Changing a nanobody against a bacterial toxin, one round at a time

The target is the cytotoxic translational repressor of a bacterial toxin-antitoxin stability system, possibly a single domain of it.

Target sequence: MQSSRRVLFTQEFKRNIKNLAKKYRSIRADLTPYITQLENGELPGDQIPGIEQHVYKVRVPNQSAGKGKRGGFRMIYYLKLKEEIILLSMYSKTIKTDISIEEITQIIKNNS

Starting nanobody, with residues counted straight along the chain: EVQLVESGGGLVQAGGSLRLSCVASGIDLDDNTMAWYRQPPGNERDWVATINLFTTRYADSVKGRFTVSRDNAKNTLYLQMNSLEPEDTATYYCWDWDTRIWGQGTLVTVSS

The structures here are computed, and so are the outcomes: each change in binding is a structure prediction model's judgment of the variant's interface, not a laboratory measurement.

What happens if N52, in the second binding loop (CDR2), becomes aspartate, and W97, in the third (CDR3), becomes phenylalanine: N52D with W97F? The pair is expected to reduce affinity sharply, so the starting design remains the running best. In that design the binder's N52 lies against the target's F9 and hydrogen-bonds to the target's E39, while W97 covers R6 and L8 on a target strand. With both edits in place the model settles on no trustworthy arrangement, so the new contacts can't be read. One likely contributor is charge, since D52 would bring a negative group towards the negative E39. The round can't separate that from the change at W97.

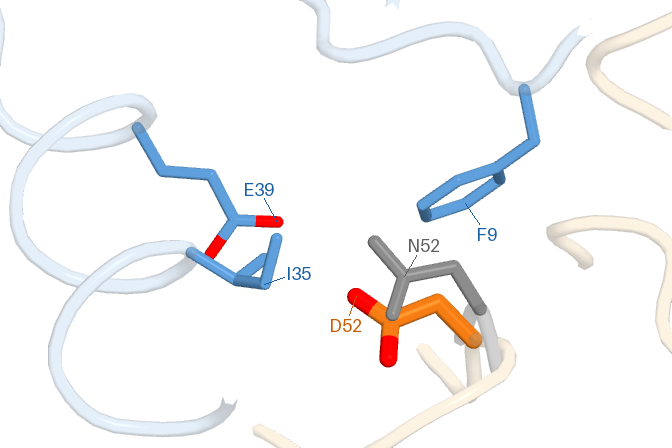
Close-up of N52D near target residues F9, I35 and E39, with the old side chain in gray, the new one in orange and the target's residues in blue. Here and below, any dashes link polar atoms that lie close in one sampled model; the discussion ignores those that don't recur across predictions.

What if only L53 changes, to the much larger aromatic tryptophan, L53W? This single edit is expected to enhance affinity, and it is carried forward. L53 sits in CDR2, where its backbone hydrogen-bonds to the target's R28, but its side chain makes no steady contact. W53 keeps that backbone bond and also lies against I17 and R28, two residues on the target's helices. The probable benefit is the extra nonpolar surface that tryptophan buries there.

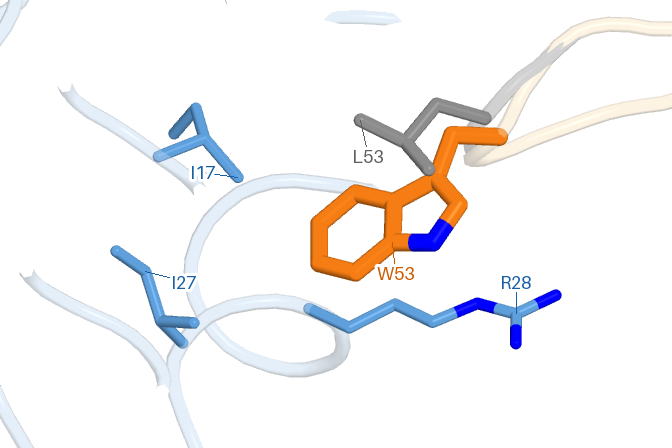
Close-up of L53W, showing target residues I17, I27 and R28.

Can R57 be exchanged for the other common basic residue while A59 grows into a leucine, R57K with A59L? Together these are expected to reduce affinity, and the running best is unchanged. R57, late in CDR2, rests against the target's E39 and hydrogen-bonds to N40. K57 keeps the bond to N40 but loses the steady contact with E39. L59, for its part, gains a contact with Q2 near the start of the target, where A59 had none. The loss at E39 may outweigh the gain at Q2, though the two edits are not tested apart here.

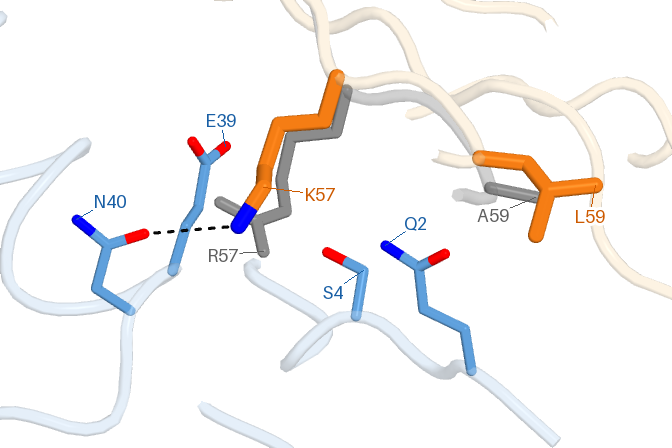
Close-up of R57K and A59L, showing target residues Q2, S4, E39 and N40.

How does the site respond when F54, in the middle of CDR2, becomes a long, positively charged arginine, F54R? The edit is expected to reduce affinity severely, and it is not kept. F54 is surrounded by F9 on a target strand and by R28, L31 and I35 on a target helix. With R54 the model finds no dependable placement. Because this edit stands alone, the predicted loss belongs to it. A charged side chain is a poor match for the nonpolar F9, L31 and I35, and it would also meet the like charge of R28.

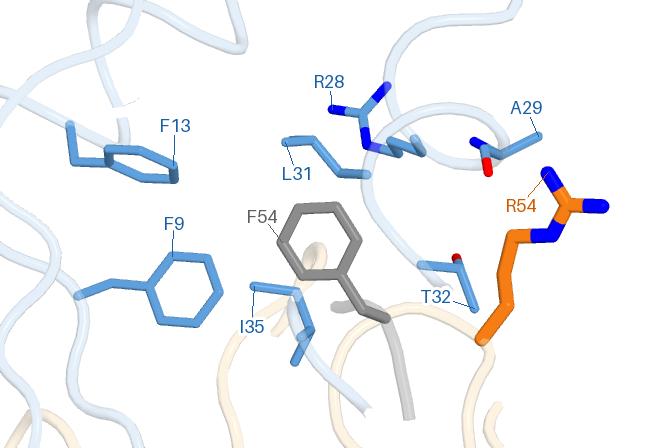
Close-up of F54R, showing target residues F9, F13, R28, A29, L31, T32 and I35.

What if F54 shrinks to serine while its neighbor T55 becomes the nonpolar valine, F54S with T55V? The combination is expected to reduce affinity by a wide margin, so the running best stands. Before the edits, F54 fills the space among F9, R28, L31 and I35, and T55 touches E39 and hydrogen-bonds to it. Afterwards the predicted pose is too uncertain to show what replaces those contacts. The changes plausibly hurt because S54 is small and polar where the target is greasy, and V55 can't offer E39 a side-chain hydrogen bond. How much each one matters is left open.

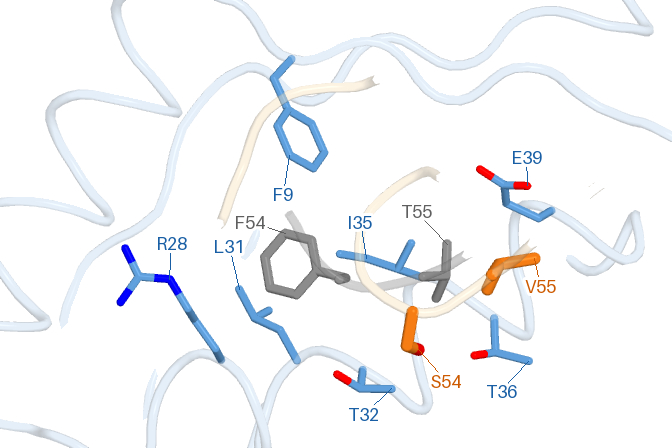
Close-up of F54S and T55V, showing target residues F9, R28, L31, T32, I35, T36 and E39.

Do two positions without steady target contacts matter, when D30 in the first binding loop (CDR1) becomes asparagine and W95 in CDR3 becomes aspartate, D30N with W95D? Their joint effect is expected to enhance affinity, and both are carried forward. The contacts do not explain why. Neither position has a steady contact with the target before or after, and the neighboring D31 even loses its contact with the target's K14. The gain belongs to the pair, with no way to divide it.

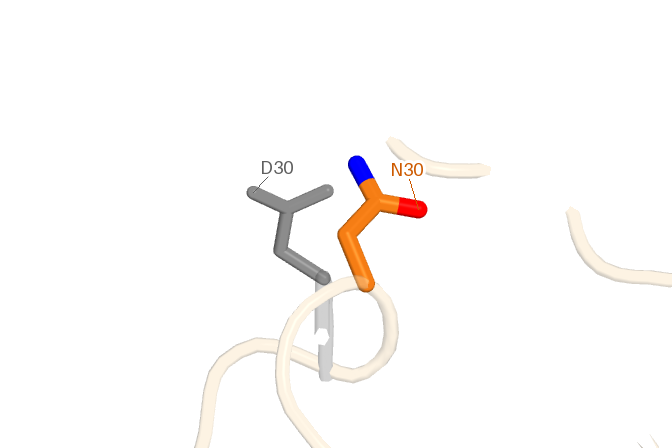
Close-up of D30N, where no target residue is close enough to be drawn.

What if the 54 position receives a lysine while N52 again becomes aspartate, N52D with F54K? The model expects this to reduce affinity drastically, and neither edit is adopted. N52 had its contact with F9 and its hydrogen bond to E39, and F54 had its nonpolar surroundings on the target's strand and helix. No reliable pose emerges for the variant. Charge offers a simple reading: D52 would face the negative E39, and K54 would put a positive group near R28 and among nonpolar residues. The share of each edit remains unknown.

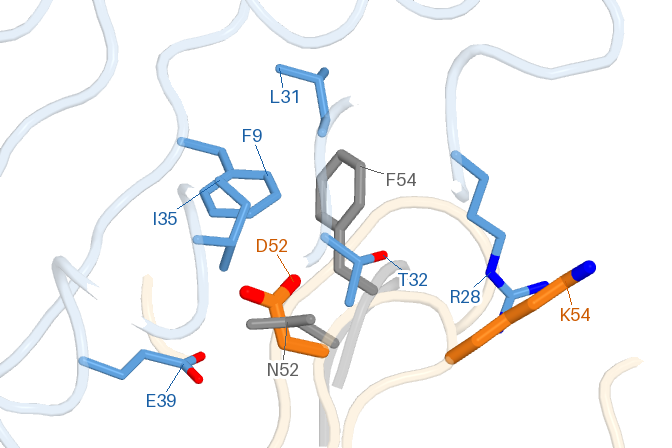
Close-up of F54K and N52D, with the variant laid onto the earlier design's pose and target residues F9, R28, L31, T32, I35 and E39 shown.

Would a larger nonpolar residue at 55 suit a serine at 54 better, F54S with T55I? This pair, too, is expected to reduce affinity heavily, leaving the running best in place. The contacts at stake are the same: F54 against F9, R28, L31 and I35, and T55 with its hydrogen bond to E39. Again the model commits to no clear arrangement. I55 brings more nonpolar bulk than threonine but no side-chain hydrogen bond, and S54 leaves little to cover the greasy patch. That fits the predicted loss without showing which edit drives it.

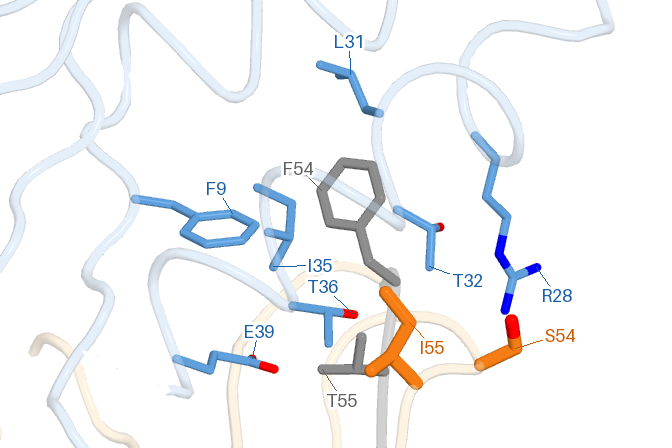
Close-up of F54S and T55I, with the variant laid onto the earlier design's pose and target residues F9, R28, L31, T32, I35, T36 and E39 shown.

What do three edits do together, when W53 becomes isoleucine, A59 becomes leucine and D95 is lengthened to glutamate: W53I, A59L and D95E? The trio is expected to enhance affinity, and all three are carried forward. At 53 there is an apparent cost, because I53 only grazes R28 where W53 had touched I17 and R28 and made a backbone hydrogen bond. L59 has no steady contact in this model. E95, however, forms a salt bridge with the target's R6, which D95 did not. Elsewhere, D31 regains its contact with K14, F54 reaches F13, and the binder's R100 pairs with the target's E84. The new charge pairs may account for the improvement, but no single edit can claim it.

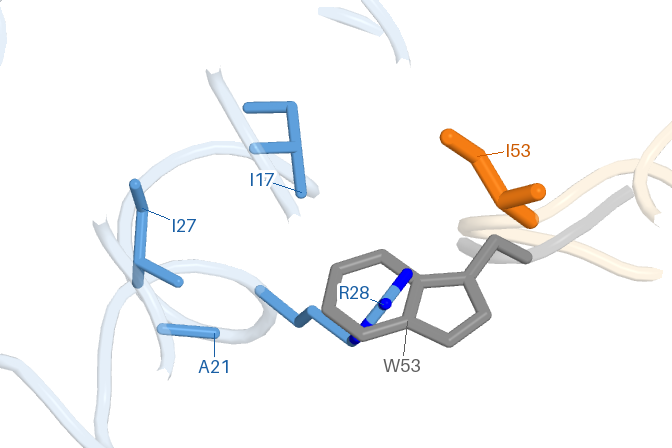
Close-up of W53I, showing target residues I17, A21, I27 and R28.

Does the side chain at 53 matter if it only grazes the target, as I53G asks? Removing it is expected to reduce affinity, so I53 stays. Both residues make the same slight contact with R28, and the visible change is next door, where F54 loses its contact with F13. Glycine has no side chain to bury, which may be the cost. The edit stands alone, so the predicted loss can be assigned to it.

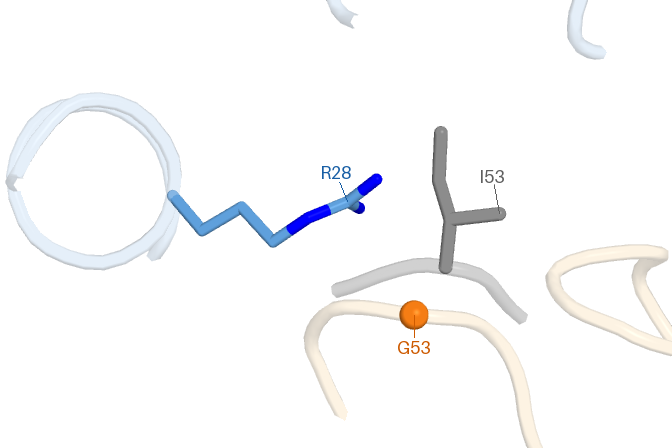
Close-up of I53G, showing target residue R28.

What if T55 becomes the acidic glutamate while R57 becomes lysine, T55E with R57K? The two are expected to reduce affinity strongly, and the running best is kept. T55 hydrogen-bonds to E39, whereas E55 sets a second negative charge close to it, so repulsion is a likely part of the problem. K57 keeps R57's salt bridge with E39 but loses its closer packing there and its hydrogen bond to N40. N52 also loses its bond to E39. New contacts from Y37 to R6 and from I53 to F9 evidently don't compensate in the model's view.

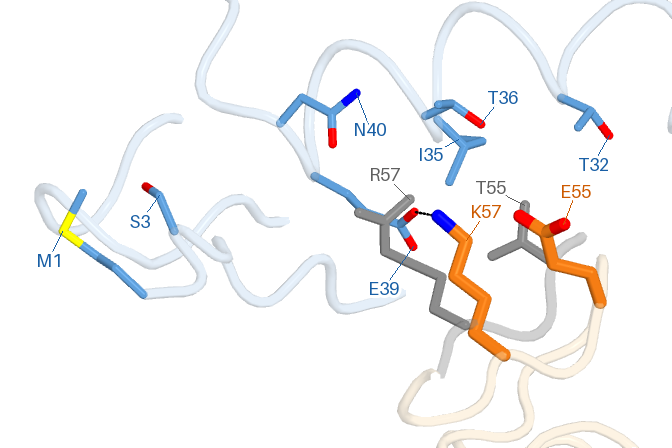
Close-up of R57K and T55E, showing target residues M1, S3, T32, I35, T36, E39 and N40.

Can F54 become the smaller, still nonpolar valine while T55 becomes histidine, F54V with T55H? Together they are expected to enhance affinity, and both are carried forward. V54 gives up F13 and I17 but still meets F9, R28, L31 and I35, and it adds T32. H55 keeps the hydrogen bond to E39 and also touches T32. Around them, I53 gains contacts with F9 and K14, and W97 gains one with V7. A plausible reading is that V54 stays nonpolar while H55 keeps a polar link to E39, but the credit is shared.

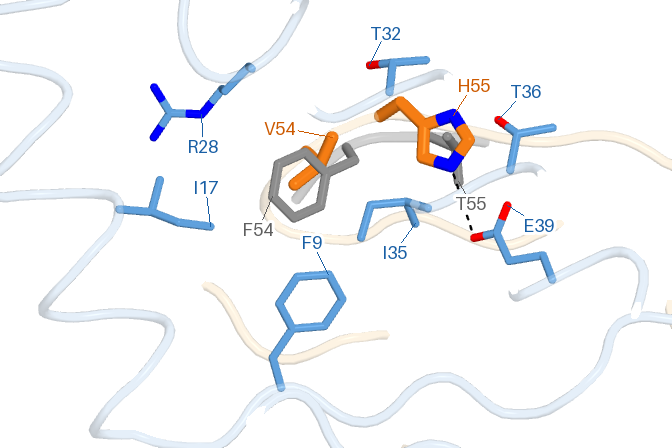
Close-up of F54V and T55H, showing target residues F9, I17, R28, T32, I35, T36 and E39.

What does the acid at 95 contribute, if it is replaced by tryptophan, E95W? The swap is expected to reduce affinity greatly, and E95 remains. The salt bridge between E95 and the target's R6 disappears, and W95 makes no steady contact in its place. Other losses come with it: D31's salt bridge with K14, and W47's contacts with S3 and S4. Since this is a lone edit, the predicted damage is its own, and the lost charge pairing is the most direct explanation.

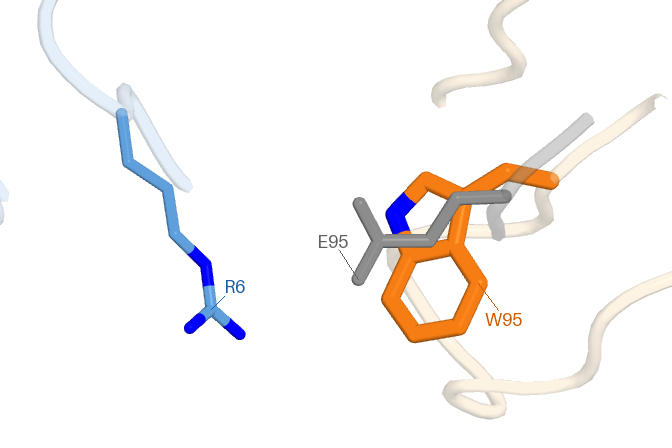
Close-up of E95W, showing target residue R6.

Is the exact shape of the nonpolar residue at 59 important, as L59V tests? The edit is expected to leave affinity essentially unchanged, so L59 is retained. Both L59 and the slightly smaller V59 rest against the target's Q2. Their similar nonpolar character probably makes them interchangeable here.

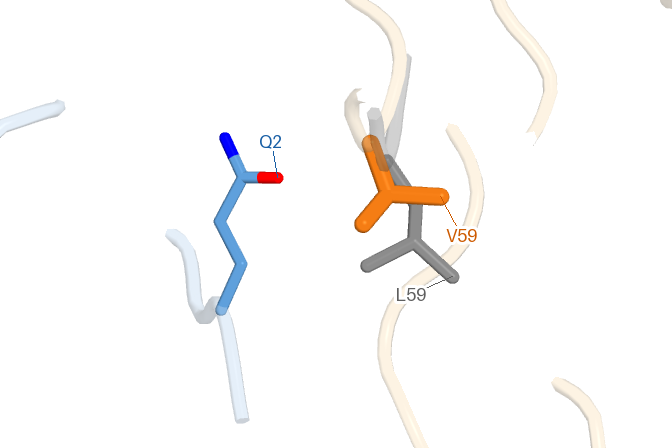
Close-up of L59V, showing target residue Q2.

What if glutamine replaces both N52 and W97, N52Q with W97Q? This is expected to reduce affinity profoundly, and the running best holds. Q52 still touches F9, but its side chain now hydrogen-bonds to the backbone of V7, and the link to E39 is gone. Q97 keeps only L8, where W97 had covered R6, V7 and L8. Losing the broad aromatic surface of W97 is a reasonable suspect, as is losing the bond to E39, and the round cannot separate them.

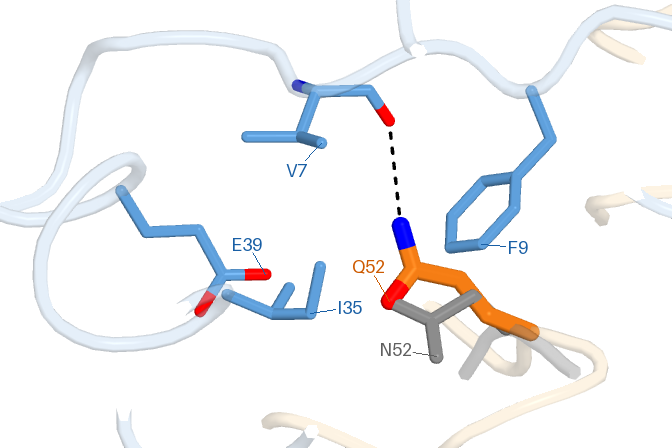
Close-up of N52Q, showing target residues V7, F9, I35 and E39.

Could histidine work one position earlier, at 54, alongside a small trim at 50: T50S with V54H? The answer is expected to be a steep reduction in affinity, and neither edit is kept. T50 merely brushes the target's S4, while V54 sits among F9, R28, L31, T32 and I35. No believable pose is available for the variant. A polar ring suits those mostly nonpolar neighbors less well than valine, which may explain much of the loss, though T50S is not tested separately.

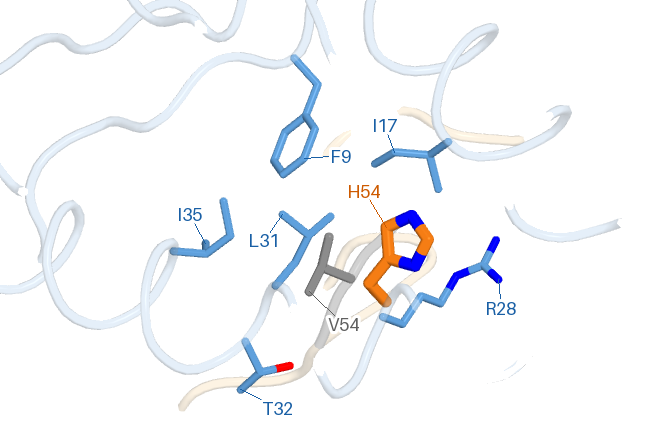
Close-up of V54H, with the variant laid onto the earlier design's pose and target residues F9, I17, R28, L31, T32 and I35 shown.

What happens when tyrosine is placed at both 31 and 54, D31Y with V54Y? The double edit is expected to reduce affinity very substantially, so D31 and V54 stay. D31 forms salt bridges with the target's K14 and K18. Y31 still touches both lysines but has no negative charge to pair with them, a likely source of loss. Y54 retains F9, R28, L31 and I35 and loses only T32. Nearby, I53 loses K14, H55 loses T32, and R57 loses a hydrogen bond to S4. The effect of Y54 alone stays uncertain.

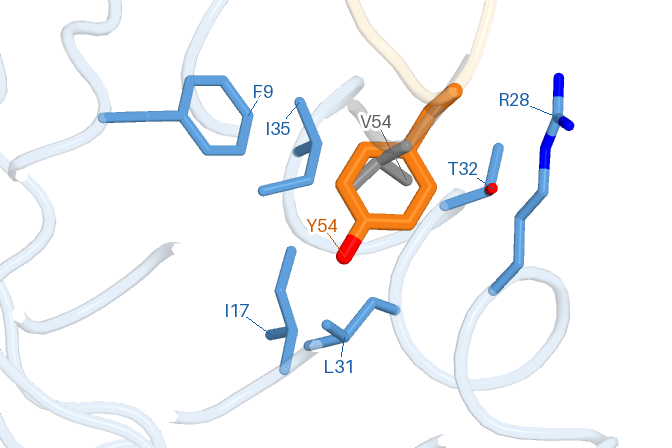
Close-up of V54Y, showing target residues F9, I17, R28, L31, T32 and I35.

Which design stands at the end? It is the one reached with F54V and T55H, which also carries D30N, I53, L59 and E95. Its predicted affinity is far better than the starting design's, and its modelled interface is confident.

Final nanobody sequence: EVQLVESGGGLVQAGGSLRLSCVASGIDLNDNTMAWYRQPPGNERDWVATINIVHTRYLDSVKGRFTVSRDNAKNTLYLQMNSLEPEDTATYYCEDWDTRIWGQGTLVTVSS

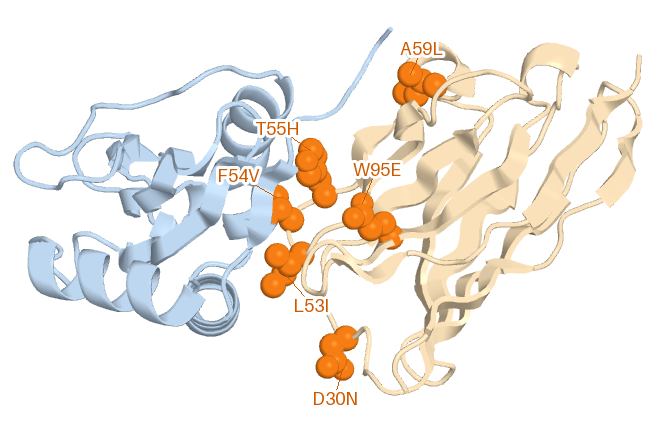
The whole final complex, with the target in pale blue, the binder in pale orange and the side chains that differ from the start as orange spheres.

What, then, does this target want from a binder? The predictions favor a nonpolar center in CDR2. Position 54 should carry a nonpolar side chain for F9, L31 and I35: phenylalanine and valine both serve, arginine alone is heavily penalized, and serine, lysine, histidine and tyrosine appear only in pairs that fare badly. Position 53 also favors nonpolar bulk, since tryptophan improves on leucine and glycine costs isoleucine.

Around that center, the target's E39 calls for partners that are not acidic. N52 and R57 are best left alone, although their replacements were always tested in company. At 55, threonine or histidine can hydrogen-bond to E39, while glutamate, valine and isoleucine all occur in losing pairs. Position 59 is forgiving, with leucine and valine equivalent.

The target's basic residues favor acids opposite them. E95 pairs with R6, and replacing it with tryptophan is costly on its own. D31 pairs with K14 and K18, and D98 with K14, though D98 is never varied and D31 changes only alongside V54. W97 offers broad aromatic cover over R6, V7 and L8, and both rounds that replace it, each with a change at N52, fare badly. The things to avoid are charge or small polar groups in the nonpolar center, acids near E39, and the loss of acids that face the target's lysines and arginine.